# A helical minibinder on the strands and loops of Cu-Zn superoxide dismutase

The starting design was a 66-residue minibinder with an N-terminal loop and two helices, and it could not be placed with any confidence on its target, Cu-Zn superoxide dismutase. All structures and effects described here were computed, with each design judged at its predicted interface, and none was measured.

Target sequence: MTFSRLLIAALMLASMPAMAAEKVVAVRAISEAGSGKIIGIIKLSDSEQGLVIAPDLAELPPGQRGFHIHENPNCDALEKDGKKVAGLGAGGHYDPARSSRHEGPSGAGHSGDLPALAVAADGSADQPVVASRLKLADVINRAIVIHAGSDNYSDNPLPLGGGGARIACGIIE

Starting binder: QKNSPFSAEEIRDLYRRSVERSERKVEEEAASPGSTEESQRETREREERKVREMLEMLLLEILQHQ

Co-folded model of the target and the binder:
Amino acid sequence: MTFSRLLIAALMLASMPAMAAEKVVAVRAISEAGSGKIIGIIKLSDSEQGLVIAPDLAELPPGQRGFHIHENPNCDALEKDGKKVAGLGAGGHYDPARSSRHEGPSGAGHSGDLPALAVAADGSADQPVVASRLKLADVINRAIVIHAGSDNYSDNPLPLGGGGARIACGIIE
Amino acid sequence: QKNSPFSAEEIRDLYRRSVERSERKVEEEAASPGSTEESQRETREREERKVREMLEMLLLEILQHQ
């Protein structure tokens, strides 16, 4: 396996100058029972165009998925109206300007609203997106959440783009 | 300071899955109608970089968790 043999020795020597502009987030499937199986990682780094979000994920439903930075570094299920709700501990979409609007990655609403996550037919997600209104420093100590539904970048006809249930979550530490 | 978000078994599984997925993507590109030597090389280089970055993350996690 040429991939494995090529990478081991070089990474031990070359990777140590730790670029402060990069973070790796462990992402887990979540449910009403809390955090479960790890499904991969997301790498976060700064660029001239904004925050680069580079997923390496598996086992997601194919299609465009709602994809957002949430305010709290907490992926736990919490009780609401007598029922456990997956990922409710993450709180709402990150909204430091208190806009209270869901208007997508280029709008004037929540700055945590990202370009939707493209999930391939095999359940994998590995297409980077850029959040032009964010920097890495903005999202430290927040959560990144993937939703069961898509995102039409509007609060109409459904609130928060129609993403609905939270199905995967990672804490940005 | 926090405990690692990964168990040792999860670390090995993440690496194995990363390698397997990268190999599959390289094979799929090589088998794709219309692929060229250039497109196949670009795919291989991209996939090698993904595996390298995964290994880097896993090695850093191991070192910090010791």

Each mutant was made from the incumbent, meaning the best design up to that point, and compared with it. Residues of the enzyme are always marked as the target's, and all others belong to the binder.

## The helices and the target's strands

The predicted effect of Arg44His, in the second helix, was no real departure from the starting design. Neither version settled into a reliable position, so there were no contacts to interpret. The start remained the incumbent.

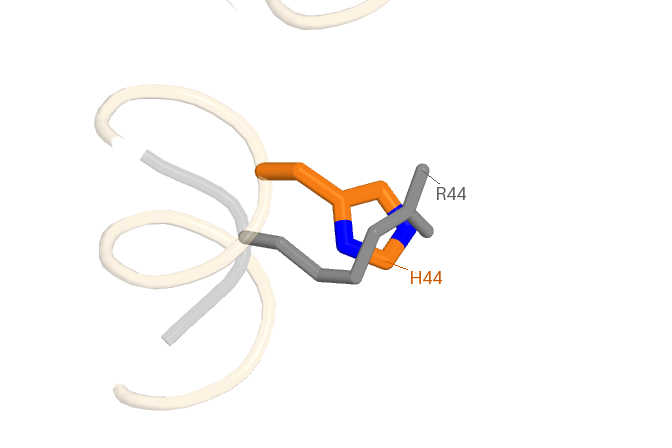
Arg44His, with the old side chain in gray and the new one in orange; target residues, blue in the close-ups, are too distant to appear here. In every panel, a dashed line is a polar contact in that particular model; a bond that most other predictions lack is treated as absent in the text.

After Glu23Asp and Met57Gly together, the binder was expected to bind more tightly, and this mutant became the incumbent. It now had a defined position, in which Asp23 on the first helix made no lasting contact and Gly57 on the second just grazed target Val24. Removing the methionine may have let the helix approach the target's strands, although this pair alone could not assign the credit.

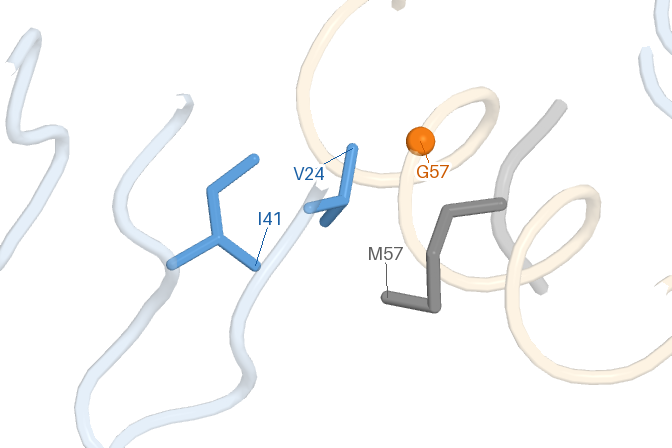
Met57Gly beside target Val24 and Ile41.

Met54Asn, compared with that incumbent, was predicted to reduce affinity sharply. Met54 had rested on target Ile41, a hydrophobic strand residue, and with asparagine the whole binder's placement became uncertain again. A short polar amide was probably a poor partner for isoleucine, which a flexible, nonpolar methionine could cover. Met54 stayed.

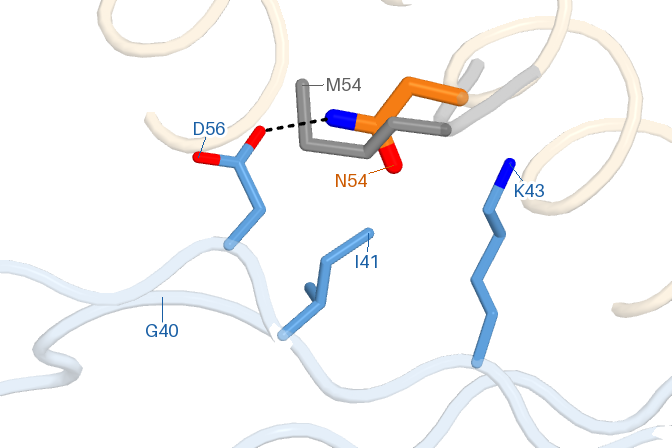
Met54Asn with target Gly40, Ile41, Lys43 and Asp56.

With Glu61Tyr, modelled binding went up by a large margin. The glutamate had only brushed target Lys23 and Val24, whereas the tyrosine lay against target Val24 and Ala26. An aromatic ring plausibly suited these small nonpolar side chains better than a carboxylate, which is costly to remove from water.

The binder also shifted, so the gain may not have been purely local. Leu14 came onto target Gly40, Met54 onto target Asp56 and Leu60 onto target Val24. In exchange, Pro5 lost its backbone hydrogen bond to target Arg28, Lys50 its salt bridge with target Asp126, and Leu58 its contact with target Ile41. Tyr61 was carried forward.

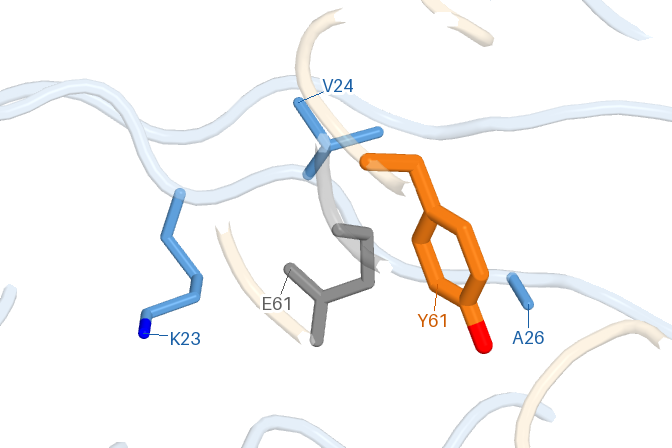
Glu61Tyr with target Lys23, Val24 and Ala26.

The Arg21Trp mutant showed far poorer predicted binding and was dropped. Arg21, in the first helix, had leaned on target Ala58, but with tryptophan no dependable arrangement of the complex emerged. The rigid indole may not have fitted beside this target loop, where a slender arginine could bend and keep its charge in water.

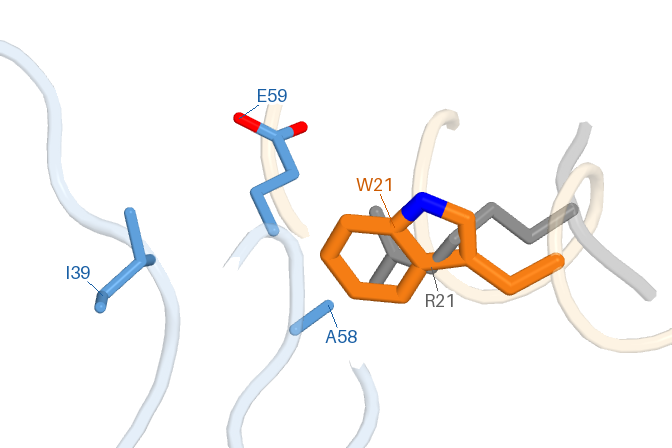
Arg21Trp near target Ile39, Ala58 and Glu59.

## The N-terminal loop and the patch around target Val24 and Ala26

For Asn3His, the computed affinity was about level with the incumbent's. Asn3 had sat against target Ile171, while histidine made only glancing contact with that residue and target Arg28. Loosening this contact apparently cost little, and Asn3 was retained.

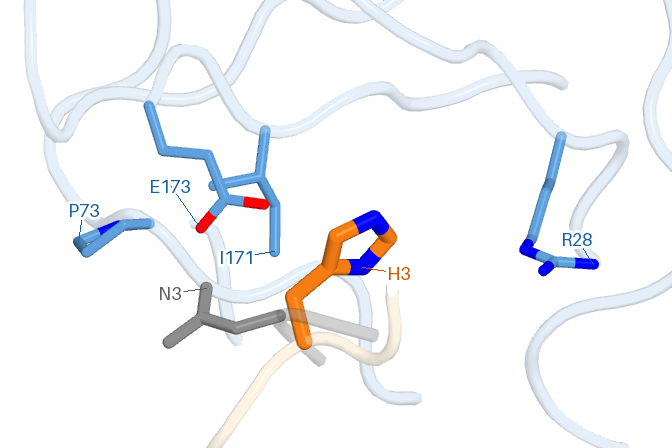
Asn3His among target Arg28, Pro73, Ile171 and Glu173.

After Gly57Ile, the binder was expected to bind much more loosely. Glycine had scarcely reached target Val24 and Ile41, whereas isoleucine packed against both, and Arg21 gained a salt bridge with target Asp56. These added contacts did not explain the loss. One possibility, consistent with the earlier methionine, was that a bulky side chain here kept the helix from seating well. Gly57 stayed.

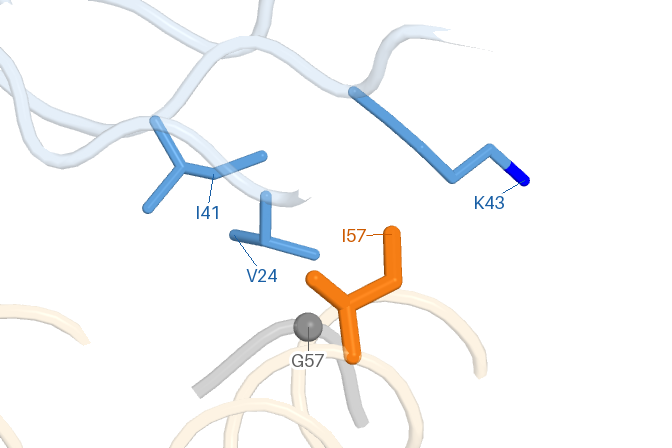
Gly57Ile facing target Val24, Ile41 and Lys43.

Phe6Met was predicted to enhance affinity relative to the incumbent, and it was adopted. Both side chains reached from the N-terminal loop to target Ala26 and Ile38, so the partners did not change. The flexible methionine may simply have fitted this nonpolar surface more closely than a flat ring could.

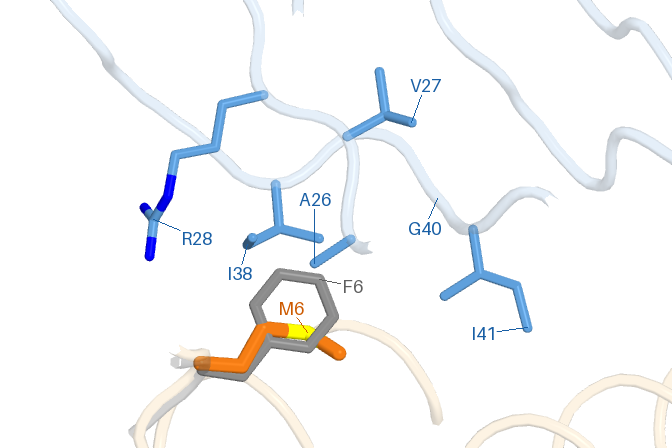
Phe6Met with target Ala26, Arg28, Ile38 and their neighbours.

When Lys2Ile and Tyr61Ser were combined, modelled binding went down. Position 2 traded a faint contact with target Ile171 for packing against target Asp76. Ser61 still met target Val24 but no longer covered target Ala26, while Lys50 regained its bridge to target Asp126. Losing the ring seemed the likelier cause, given the earlier result at position 61, but the two substitutions were not separated. Neither was kept.

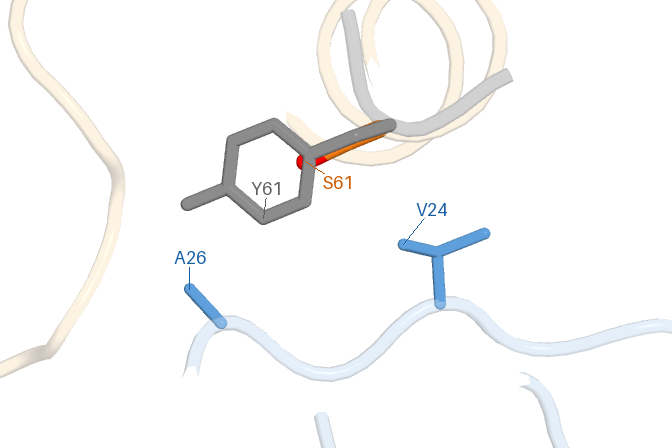
Tyr61Ser over target Val24 and Ala26.

## The charged face of the first helix and the chain ends

The mutant carrying Gln1Phe, Glu10Phe and Arg17Met showed far poorer computed binding. Phe1 kept the glutamine's contact with target Asn74 and added target Pro73. Phe10 lay against target Arg28 and Ile38 but could not replace the glutamate's salt bridge to that arginine. Met17 still touched target Lys37, now without a like charge beside it, but gave up Arg17's salt bridge with target Glu59 and its hydrogen bond to the backbone of target Ile38.

Elsewhere, Leu14 reached target Ile39, Arg21 paired with target Asp56 and Lys50 with target Asp126. The polar interactions lost at positions 10 and 17 probably outweighed these gains, though no single substitution could be blamed. All three were discarded.

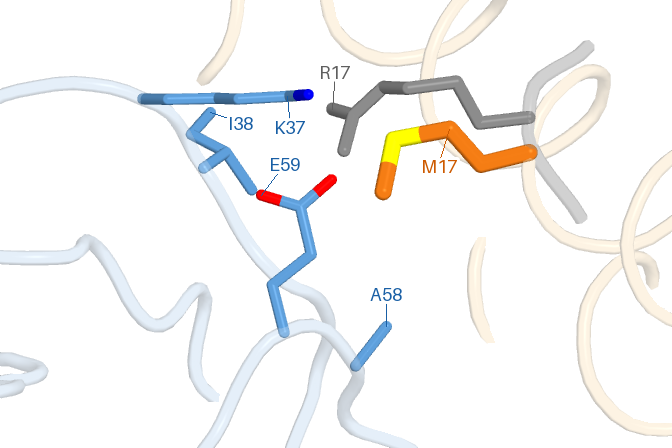
Arg17Met with target Lys37, Ile38, Ala58 and Glu59.

The prediction for Gln1Met, Lys25Arg and Gln64Ser together was no appreciable change in affinity. Met1 sat on target Asn74 as glutamine had. Arg25 kept the lysine's salt bridge with target Asp122, lost its packing there and added a hydrogen bond to target Ser124. Ser64 lost the glutamine's hydrogen bond to the backbone of target Val24, while the bridges from Arg21 to target Asp56 and Lys50 to target Asp126 appeared again. Gains and losses may have cancelled, or each may have been small. The incumbent stood.

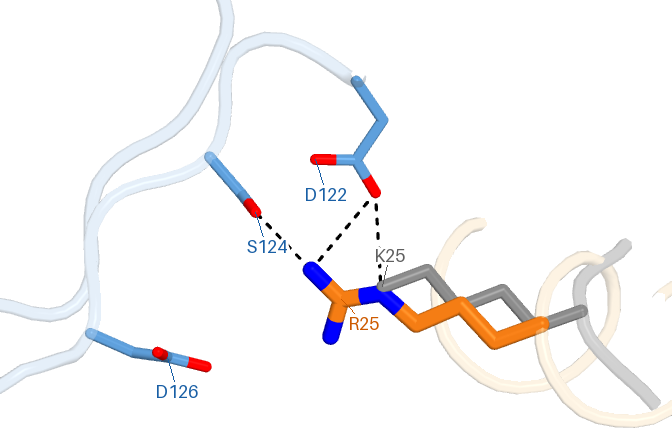
Lys25Arg beside target Asp122, Ser124 and Asp126.

After Gln1Ile and Met6Phe, the binder was expected to bind more loosely, and the pair was rejected. Position 1 exchanged packing against target Asn74 for a backbone hydrogen bond to it, while Phe6 met target Ala26 and Ile38 just as methionine had. The result agreed with the earlier preference for methionine at position 6, although Ile1 could also have contributed.

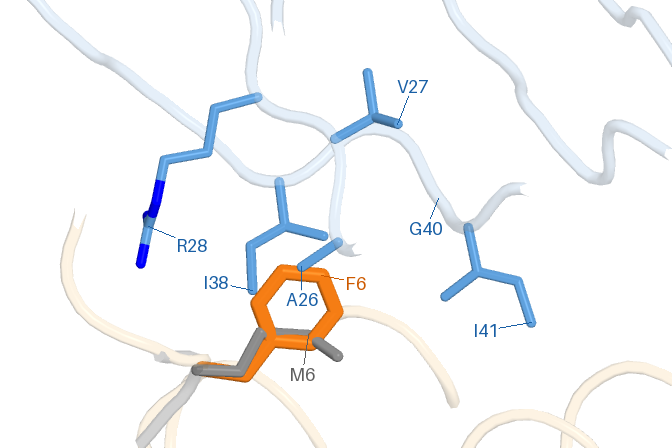
Met6Phe with target Ala26, Arg28, Ile38 and adjacent residues.

Asp23Glu on its own was predicted to preserve affinity, so the incumbent kept its aspartate. Neither acid held a contact with the target. Because this reversed half of the earlier Glu23Asp and Met57Gly pair without evident cost, it pointed to Gly57 as the source of that gain, albeit from a later background.

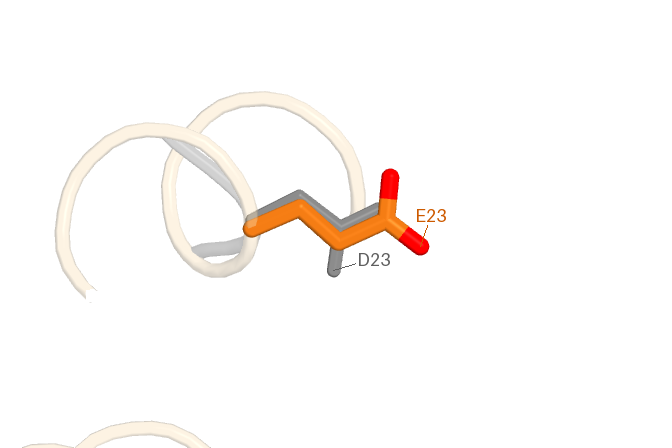
Asp23Glu, with no target residue near enough to be shown.

## Around the target's strands and flanking loops

With Leu60Phe, modelled binding stayed about where it was. The ring maintained leucine's contact with target Val24 and extended to target Glu22. Leucine presumably covered the useful nonpolar surface already, and it was retained.

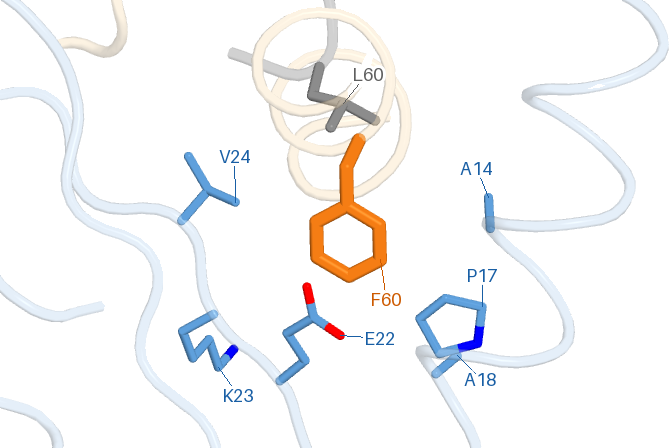
Leu60Phe with target Glu22, Lys23 and Val24, along with target Ala14, Pro17 and Ala18.

The Glu10Leu and His65Lys mutant showed much poorer predicted binding and was set aside. Leu10 held neither the salt bridge with target Arg28 nor the packing against target Ile38. His65 had only skimmed target Val24 and Glu173, whereas Lys65 formed a salt bridge with the latter, and Lys50 paired with target Asp126. Both mutants that removed Glu10 had thus fared badly despite new salt bridges elsewhere. This suggested that its particular charge pair mattered, though Glu10 was never changed alone.

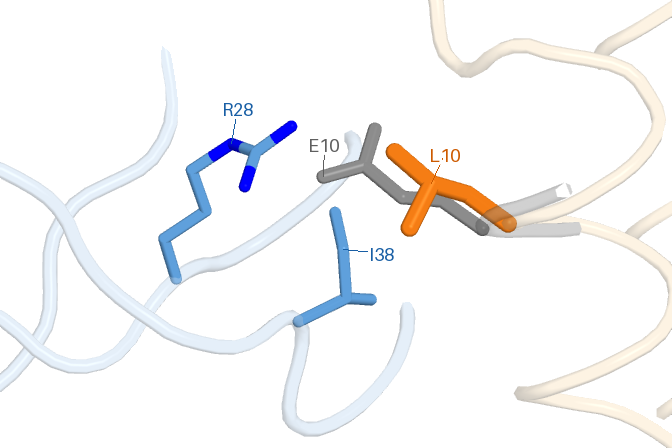
Glu10Leu next to target Arg28 and Ile38.

For Ser4Arg, Ser18Lys and Asp23Glu together, the computed affinity improved on the incumbent's, and all three were carried forward. Arg4, like serine, made only marginal contact with target Arg28, and position 23 still had no steady partner. Ser18 had also lacked one, but the longer lysine formed a salt bridge with target Asp56. That bridge was the most plausible source of the gain, since Asp23Glu alone had been neutral, but an effect of Arg4 could not be excluded.

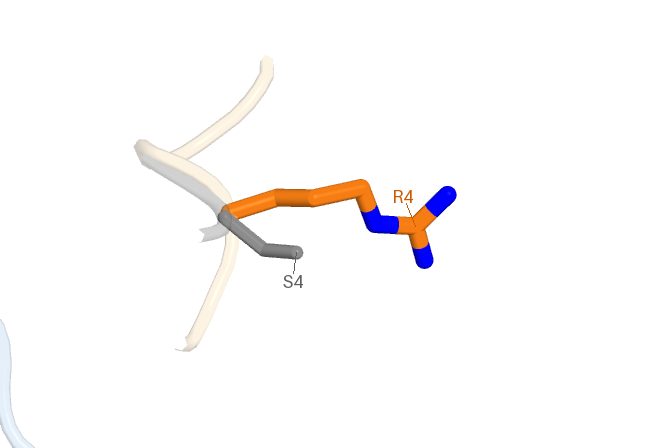
Ser4Arg, with no target residue close enough to be drawn.

After Gln1His, the binder was expected to bind much as before. Gln1 had lightly touched target Asn74 and Asp76, whereas histidine settled against the aspartate, and Leu60 picked up target Glu22. Contacts at a presumably mobile chain end may have been worth little, and Gln1 stayed.

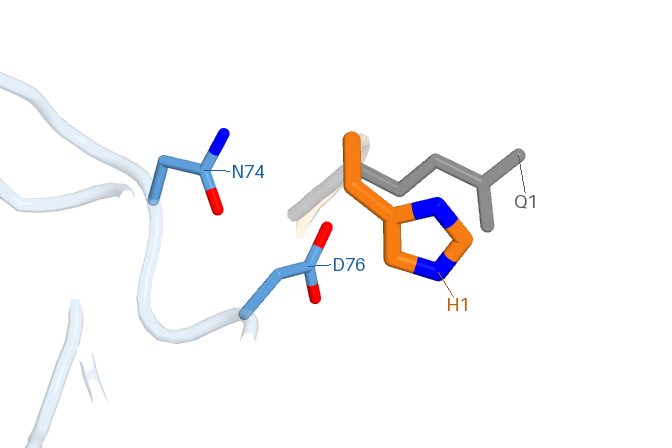
Gln1His near target Asn74 and Asp76.

## The interface as a whole

The best design differed from the start by Ser4Arg, Phe6Met, Ser18Lys, Met57Gly and Glu61Tyr, with position 23 back at glutamate. It was predicted to bind far better than the start, through a confidently modelled interface.

Final binder: QKNRPMSAEEIRDLYRRKVERSERKVEEEAASPGSTEESQRETREREERKVREMLEGLLLYILQHQ

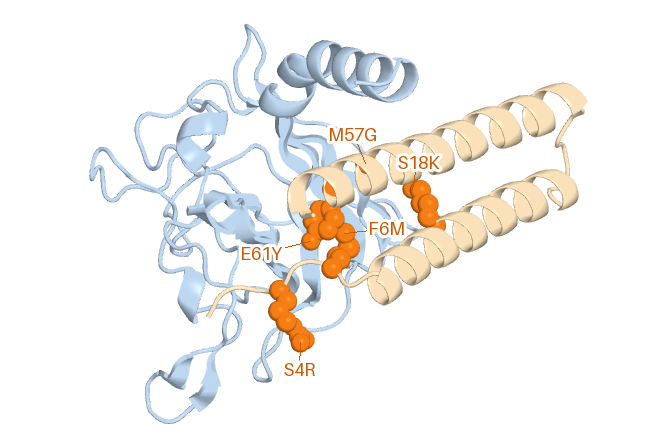
The whole final complex, with the target in pale blue, the binder in pale orange and the side chains that differ from the start as orange spheres.

The predictions favored a close nonpolar fit over the target's strands. That meant an aromatic ring at position 61 on target Val24 and Ala26, methionine at 54 on target Ile41, methionine at 6 on target Ala26 and Ile38, and glycine at 57. Leu14 extended this surface over target Ile38 and Gly40, and Leu60 over target Met19 and Val24, with phenylalanine also tolerated at 60.

Around that patch, the favored design matched the target's charges along the first helix: Glu10 to target Arg28, Arg17 to target Glu59, Lys18 to target Asp56 and Lys25 to target Asp122. The evidence for these pairs came from combined substitutions and was therefore less direct. Asn3 on target Ile171, Lys50 paired with target Asp126, and Gln64 bonded to the backbone of target Glu22 and Val24 completed the interface but appeared less decisive.

The predictions argued against bulk at position 57, a short polar residue at 54, tryptophan at 21 and, more tentatively, losing the ring at 61 or replacing the charges at 10 and 17 with hydrophobic groups. They favored side chains matched in size and charge to the target surface opposite them over those that merely added contact.